User: The target is a helix-turn-helix DNA-binding protein from an unclassified Caudoviricetes virus, possibly just one domain of it.

Target: MVKETIGNRLKSELIKNKLSPGELRRRAEEFGVKIESNSLSNYMSGNRTPDYKTLLALSKVLEKPMTYFLGDEFEEWERKKFIDGKHRTAITIDQAN

Starting minibinder: SKSKDEVIEEGKDRLENEVSDLMDEGNYEEAVEEMIEIVREVVIVAEEKHLEFLAGIYYRLKQAKDNVDPEKVEELSEELLEKVKELRQ

In silico complex, binder last:
Amino acid sequence: MVKETIGNRLKSELIKNKLSPGELRRRAEEFGVKIESNSLSNYMSGNRTPDYKTLLALSKVLEKPMTYFLGDEFEEWERKKFIDGKHRTAITIDQAN
Amino acid sequence: SKSKDEVIEEGKDRLENEVSDLMDEGNYEEAVEEMIEIVREVVIVAEEKHLEFLAGIYYRLKQAKDNVDPEKVEELSEELLEKVKELRQ
Repeated sequence: MVKETIGNRLKSELIKNKLSPGELRRRAEEFGVKIESNSLSNYMSGNRTPDYKTLLALSKVLEKPMTYFLGDEFEEWERKKFIDGKHRTAITIDQAN
Repeated sequence: SKSKDEVIEEGKDRLENEVSDLMDEGNYEEAVEEMIEIVREVVIVAEEKHLEFLAGIYYRLKQAKDNVDPEKVEELSEELLEKVKELRQ
């Protein structure tokens, strides 16, 4: 579950940011983490989870918080706050197009 | 439904008593599971500025569940307790 979420979101962010896996690895070194090519491949396929330092470095490169990579547990927090009562909704709905 | 203060106080109490008792009994796997549940509950009421830190602790707890190391579990317990006390700020 967490393995698949991390892997899918890494792949999605590479596509969105137009980054190769090699470029992602090079940028992670700027945050102090050396990632081997086969390790990154395993993270993206969902075969392994990165350790905490590695995931943190990847989140900084991709400019996404740890919560984005951990998925449902932290996205539920966002949904509950929205439902519980903030009125921003009537104006924002039309921006989807 | 529970208020933010009630959730935080319950989390603190569980860390100081239930988690501490489990670790004293050598039940480190159960202690990790209890801490995971505490994080899930406090995340719901935490202010946004705390979410990244809580996500980090949550991730380390999930990994600790796979390879239980008593020393690391005790460190995580102390870190989580300190953070829960900060949630009221």

Where does the binder sit?

Expert: Mainly its helix 3, with some help from helix 2, covers a largely hydrophobic target surface running from P50 and Y52 past M66 and L70 to F74 and W77. Structures and effects alike come from a model's predictions, with nothing measured in a lab.

User: What does binder substitution E82->R do?

Expert: It is predicted to be harmless. This helix 4 position has no steady target contact with either charge. The parent sequence, the best design so far, stays unchanged.

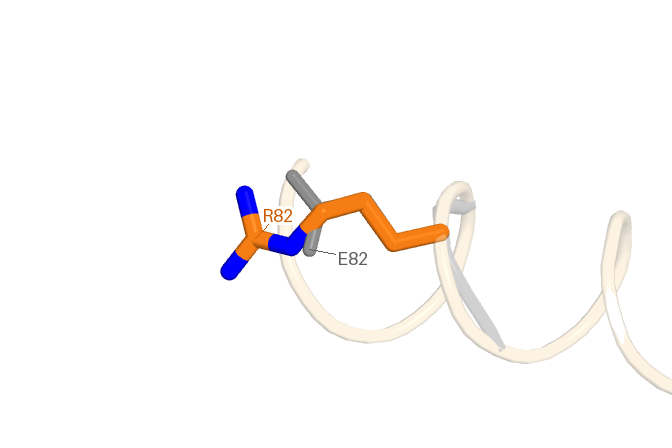
E82->R with no target residue nearby; close-ups show old side chains in gray, new ones in orange and target residues in blue. In every panel, a dashed line is a polar contact in that particular model; only those that persist from model to model count as bonds in the text.

User: And V45->I?

Expert: It is predicted to be tolerated, without a gain, so it is not kept. Neither residue steadily contacts the target from helix 2, although binder Y58 loses its contact with target F74.

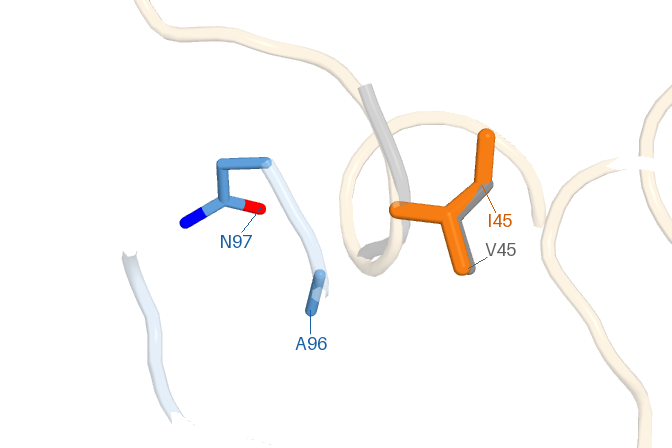
V45->I with target A96 and N97.

User: What about I44->P with L51->Q?

Expert: The pair is a predicted loss and is dropped. Binder I44 only grazes target K80 and K81, and binder L51 grazes target T67 and F74. The variant has no reliable pose. Proline can strain a helix and glutamine is more polar than leucine, but neither can be singled out.

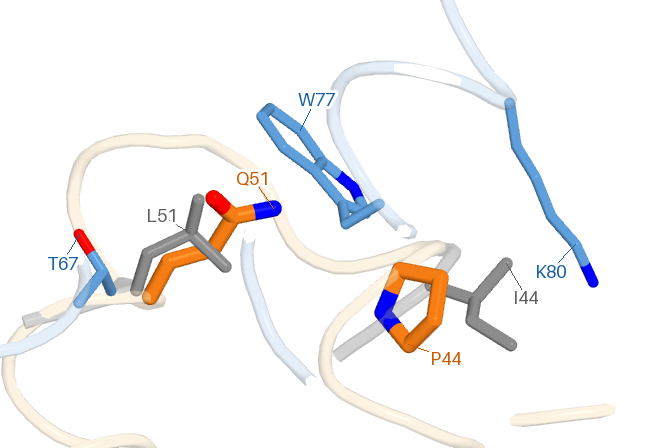
I44->P and L51->Q with target T67, W77 and K80.

User: I44->V with Y58->D?

Expert: Together they are predicted to impair binding and are discarded. Binder Y58, on helix 3, lies against target E73 and F74 and hydrogen-bonds to E73. Aspartate would remove the ring and bring like charges together, but the pose is uncertain and the valine may contribute.

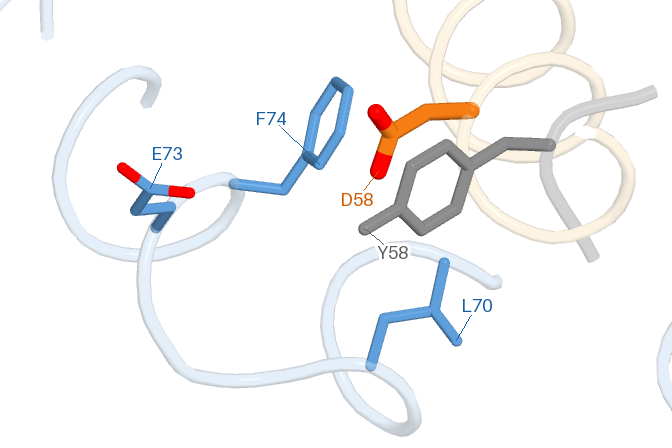
Y58->D with target L70, E73 and F74.

User: How does E52->Y fare?

Expert: It is predicted to be very damaging and is rejected. Binder E52, on helix 3, rests on target P65 and M66 and hydrogen-bonds to the M66 backbone. A bulky ring probably cannot reproduce that fit, and no dependable pose emerges.

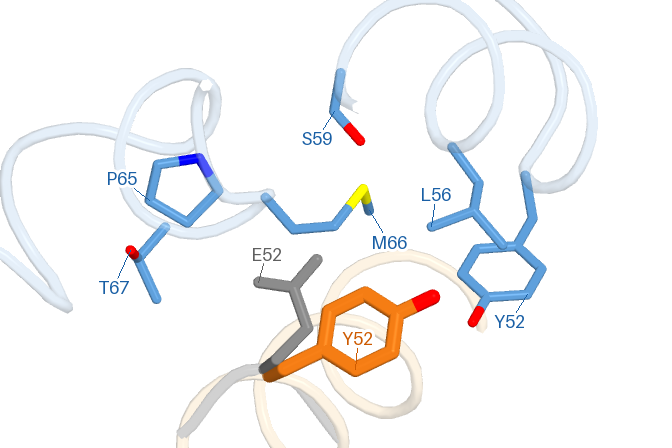
E52->Y with target Y52, P65, M66 and T67.

User: And Y59->N?

Expert: That is a large predicted loss, so tyrosine stays. Binder Y59 nestles among target I6, P50, Y52, L55 and L70, hydrogen-bonding to the P50 backbone. Asparagine, which gives no clear pose, seems too small and polar for this pocket.

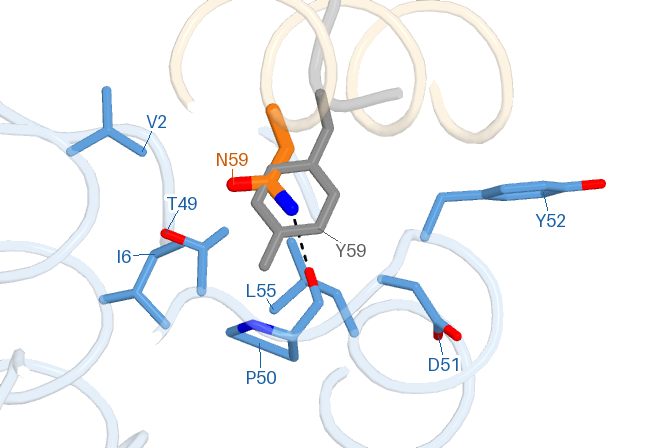
Y59->N with target I6, P50, Y52 and L55.

User: What about Y58->F?

Expert: It is predicted to be harmless, though no better, and is not kept. Phenylalanine gives up the hydrogen bond to target E73 but still lies against E73 and F74, suggesting that the hydroxyl is dispensable.

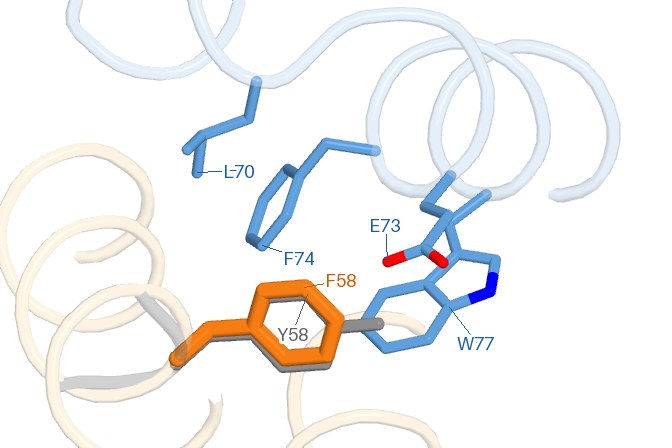
Y58->F with target L70, E73, F74 and W77.

User: And Y59->V?

Expert: It is predicted to be very harmful and is dropped. The model cannot place this binder with confidence. Valine is hydrophobic, so the pocket apparently also needs tyrosine's size, its hydrogen bond, or both.

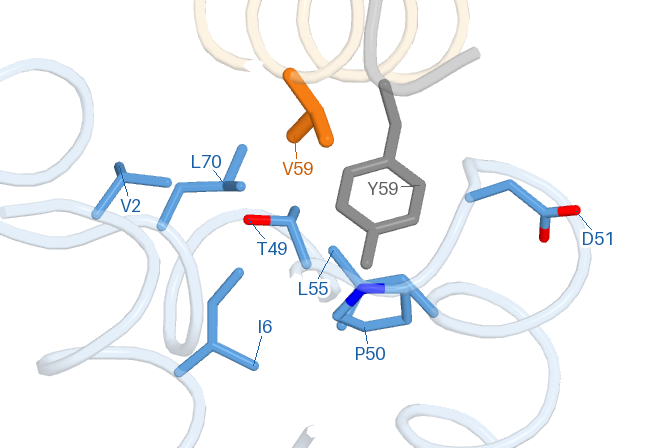
Y59->V with target I6, P50, L55 and L70.

User: What does R60->I do?

Expert: It is predicted to improve binding and enters the parent sequence. Both residues touch target Y52 from helix 3, but a compact hydrophobic group may suit that ring better. The pose shifts, bringing binder helix 1 residues L15, E16 and S20 onto target Y52, L56 and K53, respectively. Binder V43 leaves target W77, and binder Y58 leaves target E73.

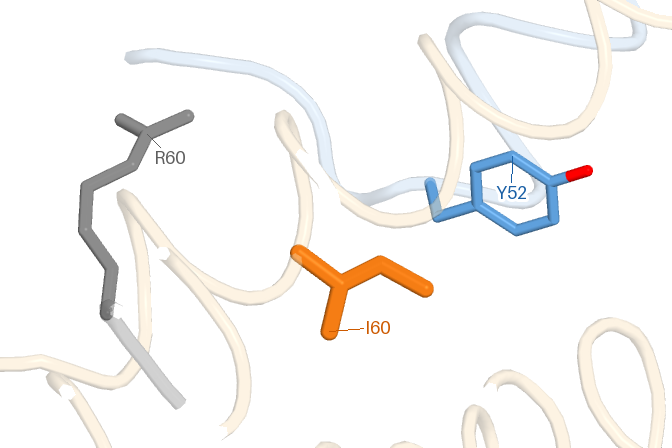
R60->I with target Y52.

User: Now I44->P with E82->R?

Expert: The pair is a predicted gain, and both carry forward. Position 44 has no steady contact before or after, and binder R82 only brushes target F82. Helix 4 rearranges its contacts: binder E78 reaches target F82, and binder K85 trades packing on target E78 for a hydrogen bond to the target K80 backbone. The contacts do not reveal which substitution helps.

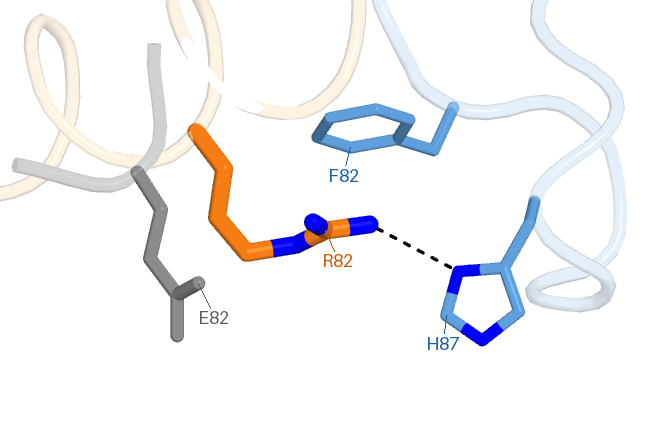
E82->R with target F82 and H87.

User: How about R88->Y?

Expert: It is predicted to impair binding severely and is discarded. Binder R88, on helix 4, forms a salt bridge with target E78. Uncharged tyrosine makes no steady contact, and other helix 4 contacts disappear, so the charge pair may secure this helix.

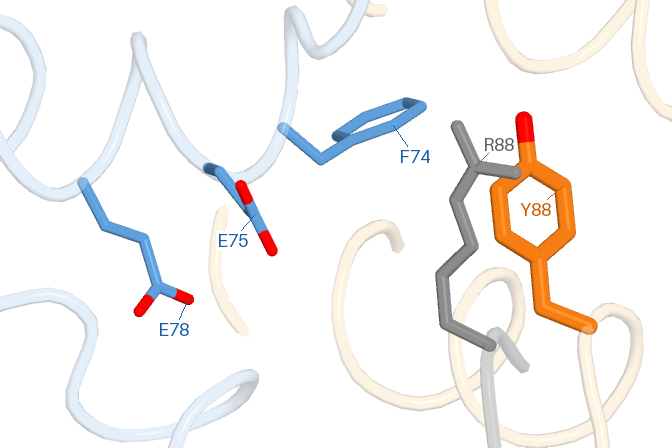
R88->Y with target F74, E75 and E78.

User: Y58->N with L81->Y?

Expert: They are predicted to be harmful and are not kept. Binder position 58 retains target W77 but loses F74. Binder position 81, on helix 4, loses target W77 and exchanges K80 for K81. Either loss of aromatic packing could be responsible.

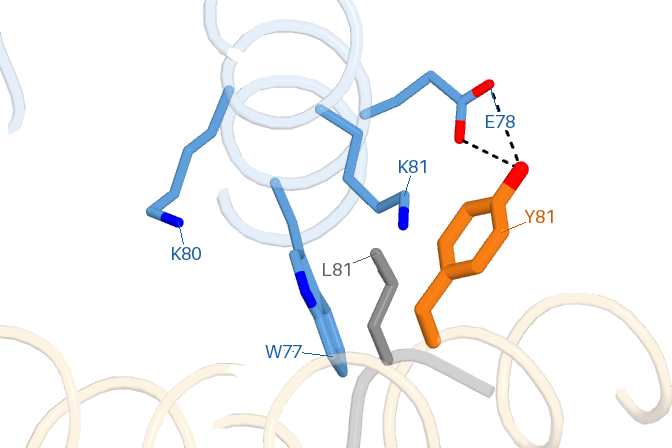
L81->Y with target W77, E78, K80 and K81.

User: And L51->F?

Expert: It is predicted to be advantageous and joins the parent sequence. Leucine makes no steady contact from helix 3, whereas phenylalanine reaches target T67 and F74, plausibly covering more nonpolar surface. Binder Y58 also gains target L70, and binder K62 gains target V2.

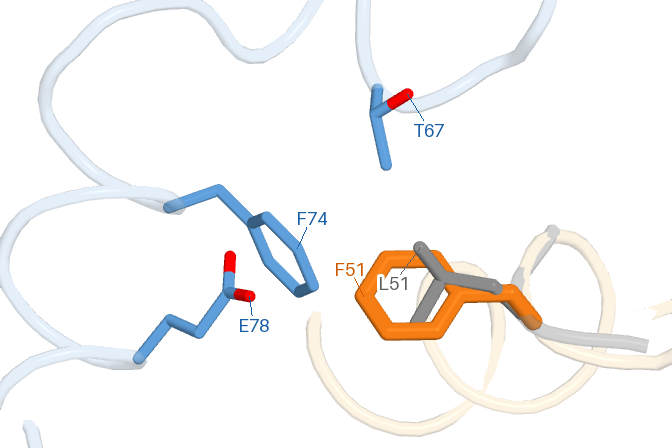
L51->F with target T67, F74 and E78.

User: What about E16->S with N67->D?

Expert: This is a large predicted loss, and both are dropped. Binder E16 leans on target L56, while the shorter serine only skims target Y52 and K53. Binder loop position 67 has no steady contact either way. Lost reach from helix 1 is a possible but unisolated cause.

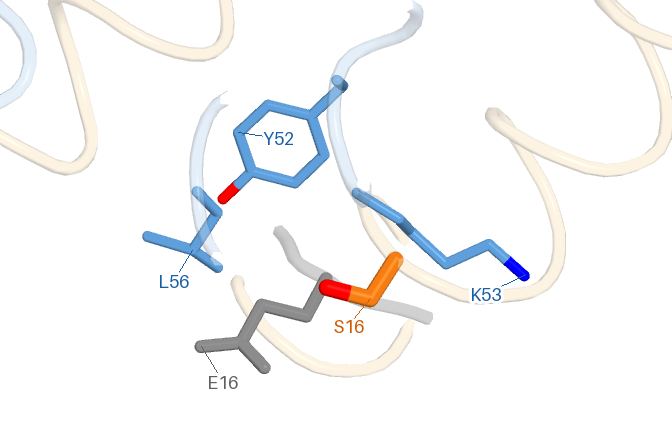
E16->S with target Y52, K53 and L56.

User: E74->D with L81->M?

Expert: The pair is predicted to be very damaging and is rejected. Binder position 74 loses its faint contacts around target H87. Binder M81 keeps target W77 and E78 but swaps F82 for K81, while binder S77 and L80 lose target W77. Helix 4 may sit less well, through either substitution.

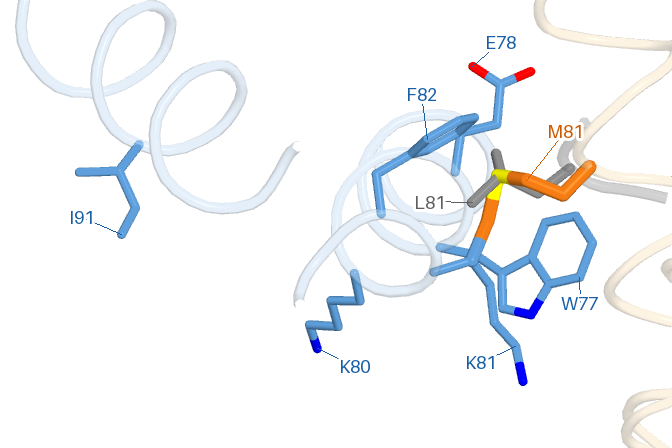
L81->M with target W77, E78, K81 and F82.

User: What does F53->L do?

Expert: It is predicted to be helpful and is carried forward. On helix 3, phenylalanine has no steady contact and leucine just grazes target Y52, so the benefit is probably indirect. Binder S20 gains a hydrogen bond to the target K53 backbone, binder Q63 gains one to target T49, and binder D24 meets target D51.

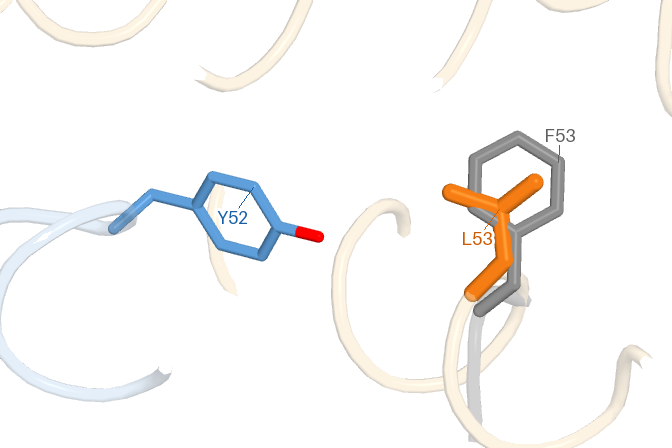
F53->L with target Y52.

User: And K72->T?

Expert: It is predicted to be neutral, leaving the parent sequence unchanged. Neither side chain has a steady target contact from this part of helix 4.

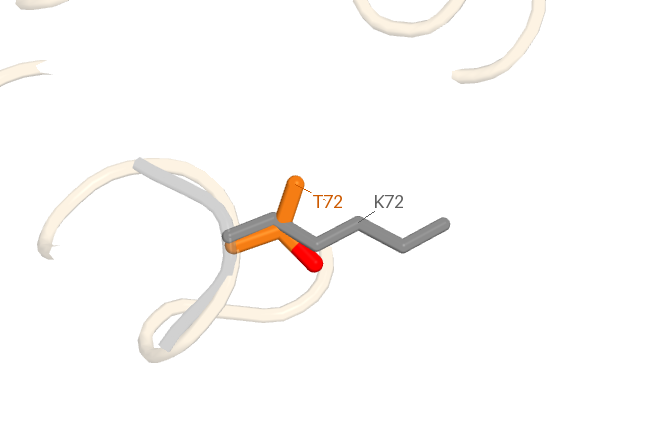
K72->T, with no target residue close enough to draw.

User: L80->M with K85->M?

Expert: They are predicted to be very harmful and are discarded. Binder M80 keeps target W77 and adds F74. Binder M85 keeps target F82 but lacks lysine's hydrogen bonds to the target E78 and K80 backbones. Those bonds may matter, though the substitutions are not separated and helix 1 contacts also disappear.

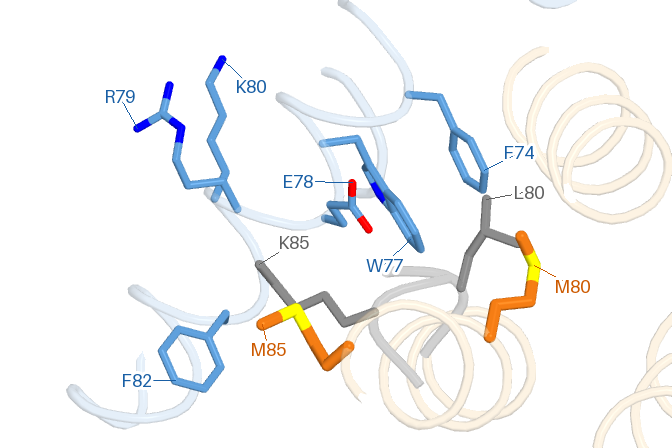
K85->M and L80->M with target F74, W77, E78, K80 and F82.

User: How does R88->S fare?

Expert: It is a large predicted loss, so arginine stays. The salt bridge to target E78 vanishes, the pose shifts, and binder S20, F51 and Y58 each lose a contact. Serine, like tyrosine, is uncharged, which suggests that a long, positive side chain matters here.

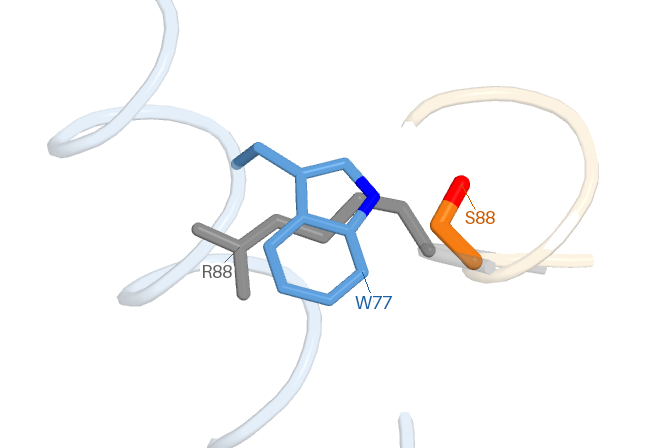
R88->S with target W77.

User: Which design is best overall?

Expert: The one carrying I44->P, L51->F, F53->L, R60->I and E82->R. It has a confidently modelled interface and is a large predicted gain over the start.

Final binder: SKSKDEVIEEGKDRLENEVSDLMDEGNYEEAVEEMIEIVREVVPVAEEKHFELLAGIYYILKQAKDNVDPEKVEELSEELLRKVKELRQ

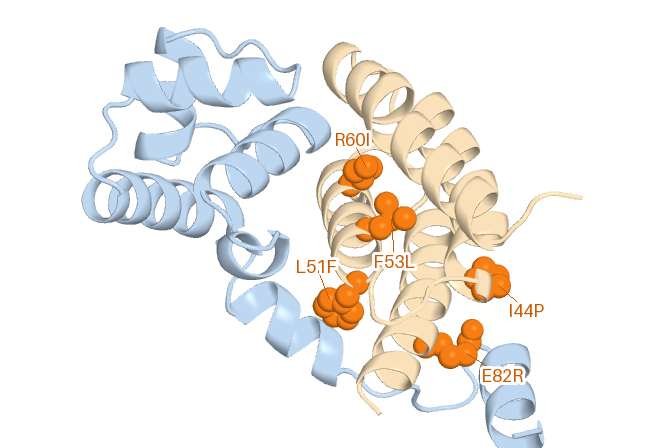
The final complex, with the target pale blue, the binder pale orange and side chains that differ from the start as orange spheres.

User: What does this target want from a binder?

Expert: The predictions favor a largely hydrophobic helix 3 edged with polar contacts. Binder Y59 fills the pocket around target I6, L55 and L70, and binder E52 holds the target M66 backbone. Aromatic rings at binder positions 51 and 58 cover target F74, while binder I60 and L53 offer aliphatic side chains near target Y52.

On helix 4, they favor binder R88 paired with target E78. Evidence from paired rounds also supports, less firmly, keeping binder L81 against target W77, binder K85 at the target backbone, and helix 1's E16 on target L56. The P44 and R82 gain holds only as a pair, while substitutions at binder positions 45 and 72 change little.

The predictions argue against shrinking binder Y59, putting tyrosine at 52 or removing the positive charge at 88, and more tentatively against small polar residues at 58.